# Fitting a nanobody to arsenate reductase

This site on arsenate reductase poses a mixed chemical problem. Hydrophobic side chains lie beside a glutamate, histidines and loops with exposed backbone, so a binder must cover the greasy parts without stranding polar groups that would otherwise bond to water. All structures and outcomes here are computed, not measured in a laboratory.

Target sequence: MENKKTIYFLCTGNSCRSQMAEAWGKQYLGDKWNVYSAGIEAHGVNPNAIKAMNEVNIDITNQTSDIIDANILNRADLVVTLCSHADAVCPSTPPHVNRVHWGFDDPAGKEWPEFQRVRDEIGERIKRFSETGE

Starting nanobody: QVQLQESGGGSVQPGGSLTLSCAASGYGVIIPAMGWFRQAPGKENEGVAAIFFTIKMITYADSVKGRFTISRDNAKDTVYLRMNSLKPEDTAIYYCASLAREDDSHEYSMYWGQGTQVTVSS

Folding the sequences together gives this model.
């Protein structure tokens, strides 16, 4: 049994950016990290997020949209907020939980190229984290 | 659009109490969270308290824990901040804030009230 750290990707609705981040996180971090995502609300996984990840050969049809779980939040080694609203209103974390903000534009309600762009930006950021620890 | 109306500010002596209220209104909006921020003269804006309706969580700044209580009127989009044991350091403009979206949208916006002055002095 490997000793894995826990990373928790938070957004307001857990439908698009945090779902993409969960998917990229499982791909780049999954050997060393348990990867979860959640929101203040749970709106279901955005179909365009599913399509966008499918274009890069990542199937997220089994991912779920969830509200923040206090047990995961309190046990996380790293909490990552993905939008400025989630960062501004994020519930307090225990002192031992590191919290960082990696902000990305909200593609919901926007044109298809915005979904592709945000997908790729999130992937690049997580890949950089996997390589550098930062 | 969401409109936020604060009330309840004023002047009190140290040790006194005030209750702020904030009523939210708007057509076709969902408000999953509301809270209070404050800005003292020469200081940065800081979060004071927030209530997250969907995840049923409440947060407070360390400086106000045990003295302030945030609550919601179950029948209305109105939140209250009961401030007890007030100190001169609590003197600030207090702003109500709301996270909101339209009913069929997943696009959130942050809305702010105009602020209400709280002054604690002997």

Numbering is sequential along each chain, not by an antibody scheme. Residues belong to the binder unless labelled as the target's.

In the starting model, CDR2 lies against target I40, I68 and V89 to P91, while P32 of CDR1 meets target E41. CDR3 reaches target T12, G13, E41, H43 and H85, and its R101 forms a salt bridge with that glutamate. Each design is made from, and compared with, the current lead, meaning the best so far.

## I58->T

Q: Would you expect I58->T in CDR2 to help this binder engage the target?

A: Yes, it is predicted to help. I58 has no steady contact, whereas T58 hydrogen-bonds to target S92, backbone to backbone. T59 and framework Y60 also gain hydrogen bonds to that serine. Because T58 bonds through its main chain, its smaller, more polar side chain probably acts indirectly, letting the segment settle against the target. This design becomes the current lead.

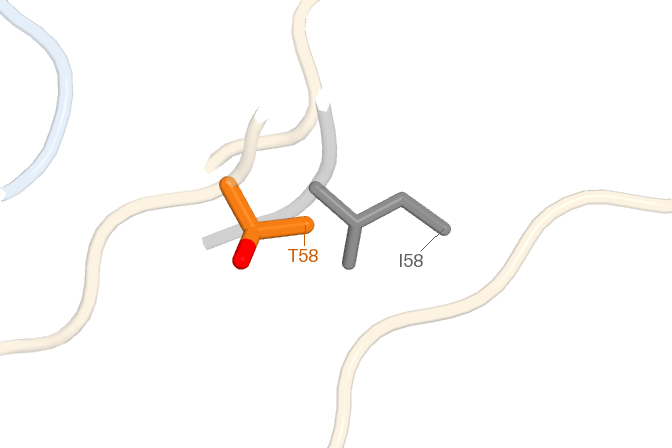
I58->T is shown with the old side chain gray and the new one orange; target residues, blue in close-ups, are too distant to appear here. Only one of the repeated predictions is pictured each time, with dashes for its possible hydrogen bonds; the discussion ignores those that don't recur across predictions.

## F52->H + T59->S

Q: Say we engineered F52->H + T59->S into CDR2. Gain, loss, or no real change in binding?

A: A predicted gain. H52 keeps the phenylalanine's contacts with target I40, V89 and P91, gives up target A88 and C90, and hydrogen-bonds to the backbone of target V89. A polar ring plausibly suits this mix of greasy side chains and exposed backbone.

S59 still rests on target P91 and S92 but lacks the threonine's hydrogen bonds. T54 and T58 also lose some hydrogen bonding, while F37 reaches target A88. This comparison cannot divide the credit, and both mutations join the current lead.

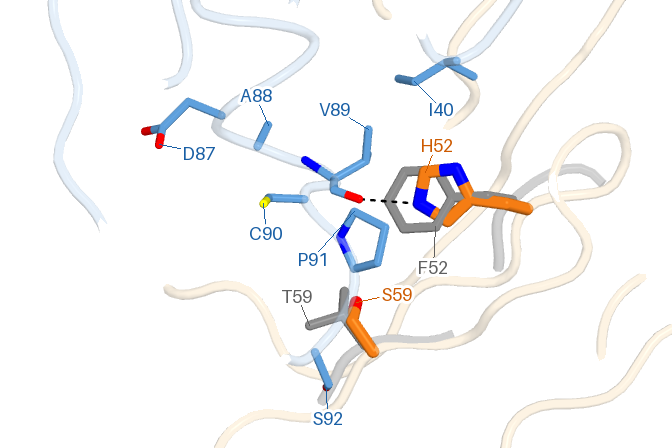
F52->H + T59->S is shown with target I40 and D87 to S92.

## S59->K

Q: Does the S59->K variant represent an improvement in binding to the target?

A: No, the model indicates a regression. Lysine keeps contact with target P91 and bonds to the backbone of target C90, but leaves target S92. I55 and M57 gain packing while F37 loses it. The lysine's positive charge also lands near target R99, so repulsion may add to the cost of a longer side chain. S59 stays.

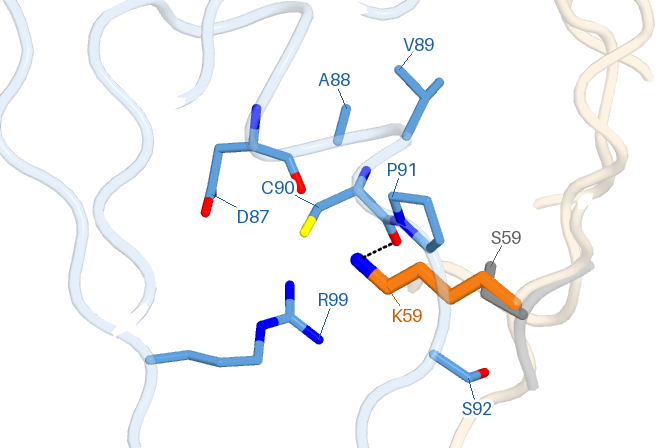
S59->K is shown with target D87 to S92 and R99.

## H106->Q + Y108->Q

Q: Would you expect H106->Q + Y108->Q in CDR3 to help engagement?

A: No, it is predicted to hinder engagement severely. Q106 still lies against target H43 and adds a bond to its backbone. Q108 keeps a hydrogen bond to target E41, but loses the tyrosine's bond to target H43 and its packing against target T12 and E41. R101 also parts from target H43. Flexible amides may be poor substitutes for rings here, though neither mutation can be blamed alone. Both are dropped.

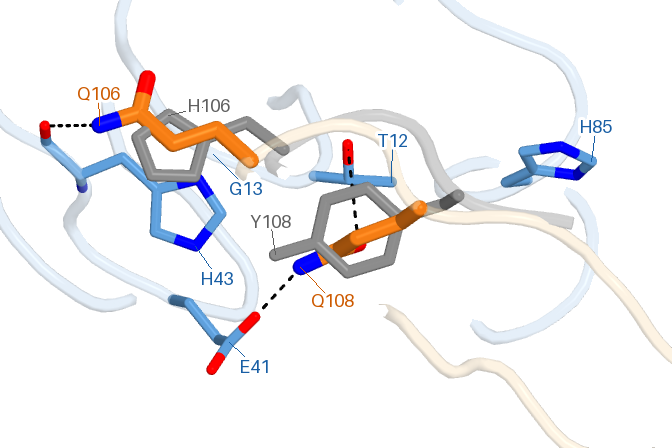
H106->Q + Y108->Q is shown with target T12, G13, E41, H43 and H85.

## T58->H + M110->I

Q: Say we introduced T58->H + M110->I. Gain, loss, or no real change?

A: A computed loss. H58 only grazes target S92, without the threonine's backbone bond. In CDR3, I110 settles against target H85, which methionine merely brushed, but F37 loses target A88 and H52 loses target I40. The missing backbone bond is a plausible cause, although the paired change leaves that open. Neither mutation is kept.

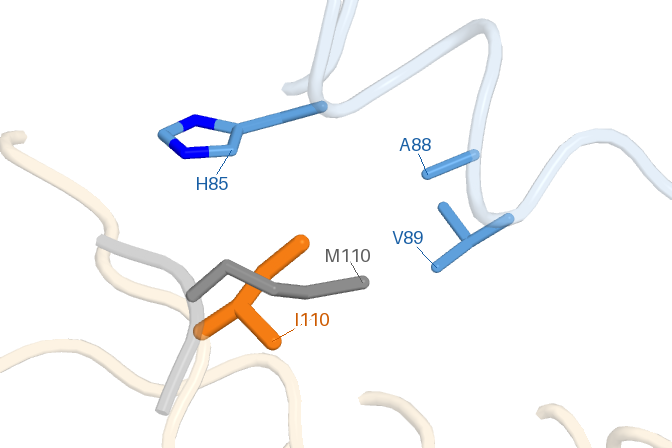
M110->I is shown with target H85, A88 and V89.

## Y108->D

Q: Does the Y108->D variant improve binding to the target?

A: No, a large regression is predicted. Tyrosine lies against target T12, E41 and H43 and hydrogen-bonds to the glutamate and histidine. The aspartate variant cannot be placed reliably, so its contacts are unknown. Removing the ring and bringing a negative charge near target E41 could both hurt. Y108 stays.

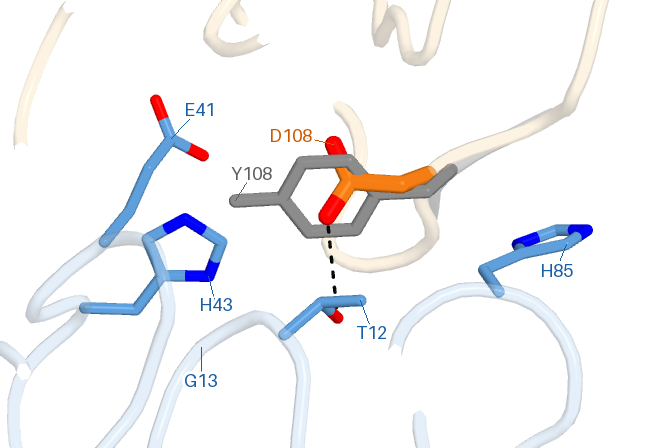
Y108->D is shown with target T12, G13, E41, H43 and H85.

## Y108->L

Q: Would you expect Y108->L to help this binder engage the target?

A: No, predicted engagement seems unaffected. Leucine retains only the contact with target T12 and cannot make the tyrosine's hydrogen bonds. Meanwhile, R101 shifts its packing from target H43 to E41. This suggests that filling the space beside target T12 matters more than those bonds. The current lead is unchanged.

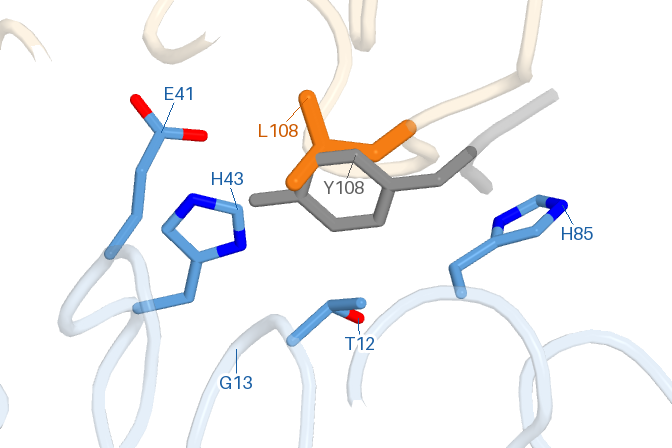
Y108->L is shown with target T12, G13, E41, H43 and H85.

## T54->I

Q: Say we engineered T54->I into CDR2. Gain, loss, or no real change?

A: A modelled gain. In the current lead, T54 only skims target I40, E41 and I67. Isoleucine rests against target E41, although H52 loses contact with target P91. Even glutamate has nonpolar carbons, and covering them may be worth more than a hydroxyl with no target partner. I54 is carried forward.

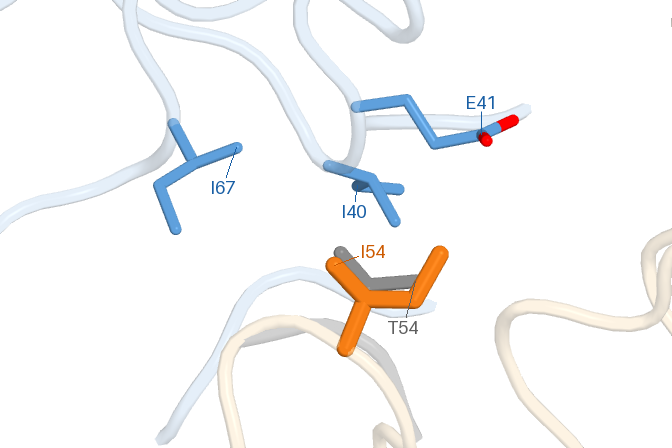
T54->I is shown with target I40, E41 and I67.

## T58->Y

Q: Does the T58->Y variant represent an improvement in binding?

A: No, it is computed to be a large regression. The backbone bond to target S92 survives, but S59 loses its packing on that serine, and H52 trades target I40 for P91. The bulky ring may disturb how CDR2 sits, though these contacts hardly explain so large a drop. T58 stays.

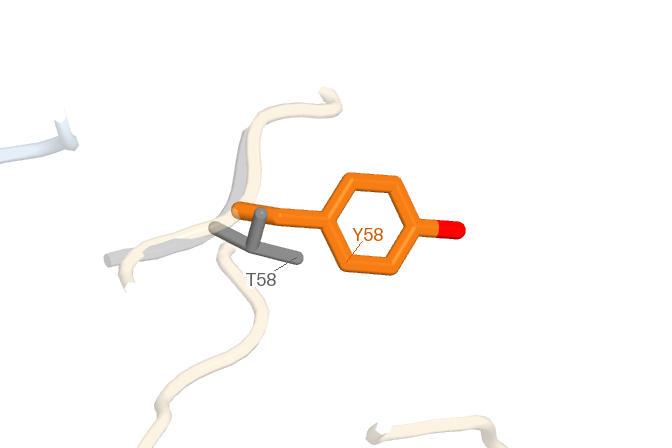
T58->Y is shown with no target residue near enough to draw.

## S59->T

Q: Would you expect S59->T, which restores the starting residue, to help engagement?

A: No, it is expected to hinder it. Serine touches both target P91 and S92, while threonine keeps only the latter. The extra methyl group may fit poorly here. This reversal suggests that serine contributed to the earlier paired gain, and S59 is retained.

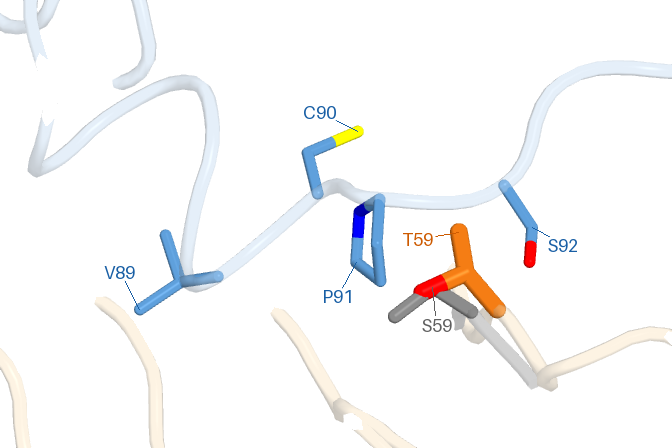
S59->T is shown with target V89, C90, P91 and S92.

## S59->D

Q: Say we built S59->D into the binder. Gain, loss, or no real change?

A: A large predicted loss. Aspartate keeps the serine's packing and adds hydrogen bonds to target S92. However, T58 loses its backbone bond to that residue, H52 loses target I40, and M57 loses target I68. The new bonds may come at the expense of the wider CDR2 fit, and partly burying a charge is generally costly. The mutation is dropped.

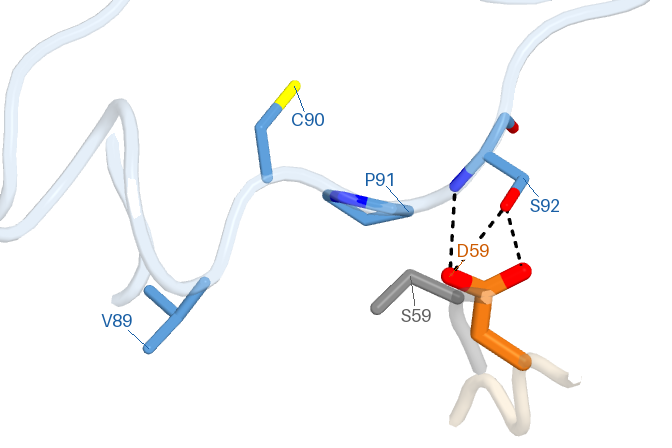
S59->D is shown with target V89, C90, P91 and S92.

## H52->N

Q: Does the H52->N variant improve binding to the target?

A: No, the prediction is a regression. Asparagine preserves the bond to the backbone of target V89, but not the ring's packing against target I40 and V89. P32 and M57 also lose contacts, while A33 and I55 gain some. The hydrogen bond alone seems insufficient, so H52 stays.

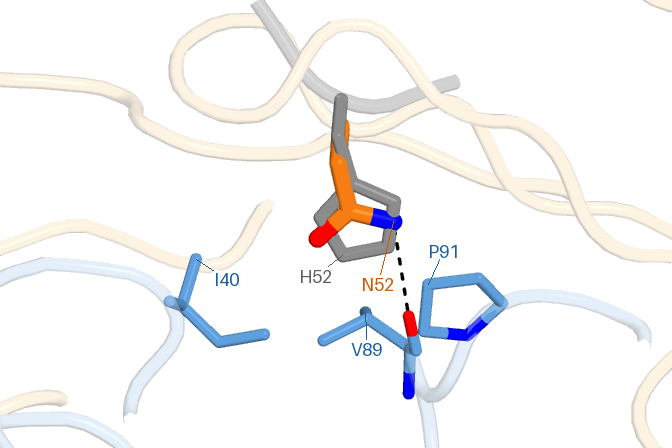
H52->N is shown with target I40, V89 and P91.

## S59->T + E102->R

Q: Would you expect S59->T + E102->R to help this binder engage the target?

A: No, the model says it should hinder engagement. T59 keeps the serine's packing and adds hydrogen bonds to target C90 and S92. Position 102 in CDR3 has no lasting target contact with either charge. These contacts do not explain the decline, though it agrees with the result for S59->T alone. Neither mutation is kept.

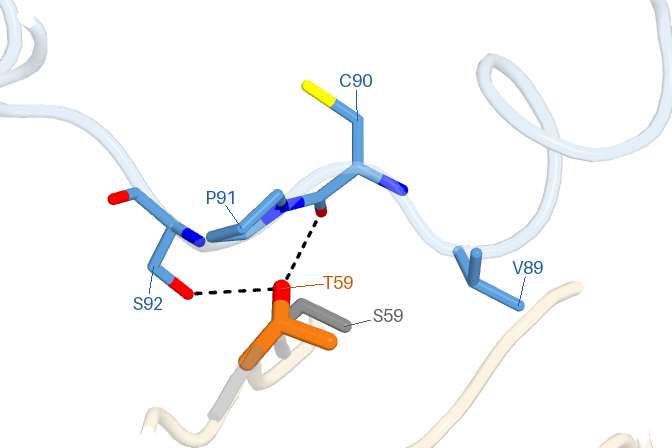
S59->T is shown with target V89 to S92.

## Y108->H + S109->A

Q: Say we engineered Y108->H + S109->A into CDR3. Gain, loss, or no real change?

A: No real change is predicted. H108 still meets target T12 and bonds to target E41, but loses target H43. Position 109 only brushes target H85, before and after. The smaller ring appears to be an adequate substitute, and the current lead stands.

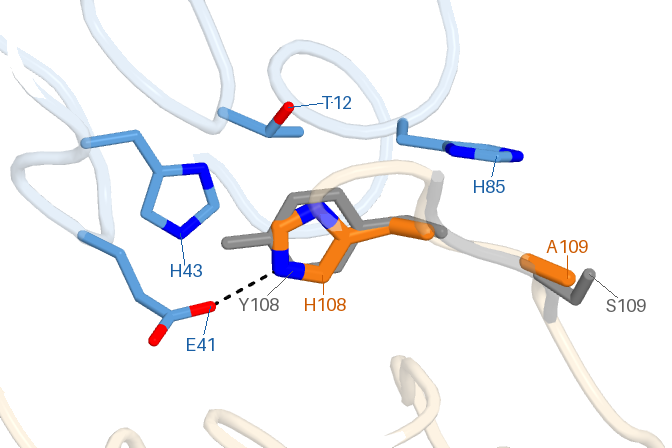
Y108->H + S109->A is shown with target T12, E41, H43 and H85.

## I30->V + Y108->H

Q: Does the I30->V + Y108->H variant represent an improvement in binding?

A: No; computed binding is about the same. Position 30 in CDR1 hardly reaches target E41 with either side chain. H108 again keeps target T12 and E41 and loses target H43, this time adding a bond from its backbone to target H85. Histidine again looks tolerated, but neither mutation is adopted.

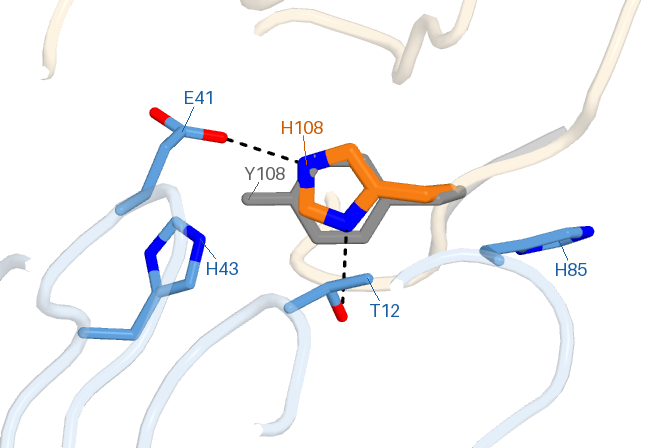
Y108->H is shown with target T12, E41, H43 and H85.

## P32->W

Q: Would you expect P32->W in CDR1 to help engagement?

A: No, it is predicted to hinder it greatly. Proline nestles against target I40 and E41, whereas the tryptophan variant yields no trustworthy bound arrangement. The large ring may not fit, or the loop may need proline's rigidity. P32 stays.

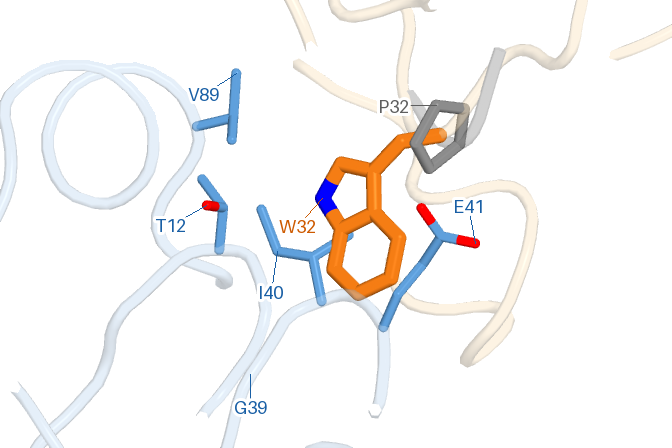
P32->W is laid onto the earlier design's pose, with target T12, G39, I40, E41 and V89.

## Y108->K

Q: Say we introduced Y108->K. Gain, loss, or no real change in binding?

A: A large modelled loss. Tyrosine engages target T12, E41 and H43, but the lysine variant's position is too uncertain to assign contacts. Although lysine could in principle pair with target E41, R101 already does so, and another charge may not repay the cost of leaving water. Y108 is retained.

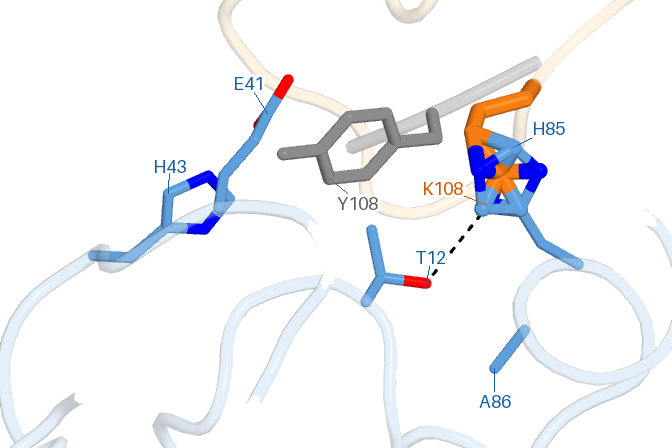
Y108->K is shown with target T12, E41, H43, H85 and A86.

## F52->H + T54->I + I58->T + T59->S

The best design overall carries these four mutations. It is predicted to bind far better than the starting nanobody, with moderate confidence in the modelled interface.

Final sequence: QVQLQESGGGSVQPGGSLTLSCAASGYGVIIPAMGWFRQAPGKENEGVAAIHFIIKMTSYADSVKGRFTISRDNAKDTVYLRMNSLKPEDTAIYYCASLAREDDSHEYSMYWGQGTQVTVSS

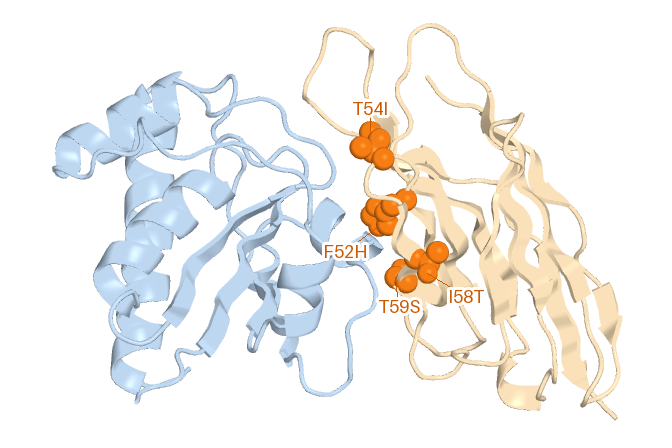
The final complex is shown with the target pale blue, the binder pale orange and the side chains that differ from the start as orange spheres.

## What this target wants from a binder

The predictions favor a CDR2 that combines hydrophobic packing with bonds to the target's backbone. Histidine at 52 does both, covering target I40 and V89 while bonding to the valine's main chain. Nonpolar I54 covers target E41, and I55 and M57 spread over the patch around target I68. Threonine at 58 and serine at 59 suit the stretch where the backbones of T58 and Y60 bond to target S92.

Elsewhere, the favored design keeps compact P32 against target I40 and E41, L99 against target H85, H106 against target H43, and R101 paired with target E41. Position 108 appears to need a sizeable, uncharged side chain that packs against target T12, with tyrosine, leucine and histidine faring similarly.

The predictions argue against either charge at 108, tryptophan at 32, bulky rings at 58, larger or charged replacements for S59, and trading the ring at 52 for a small amide. They also caution against judging a mutation by its new hydrogen bonds, since several designs add them and still fare worse.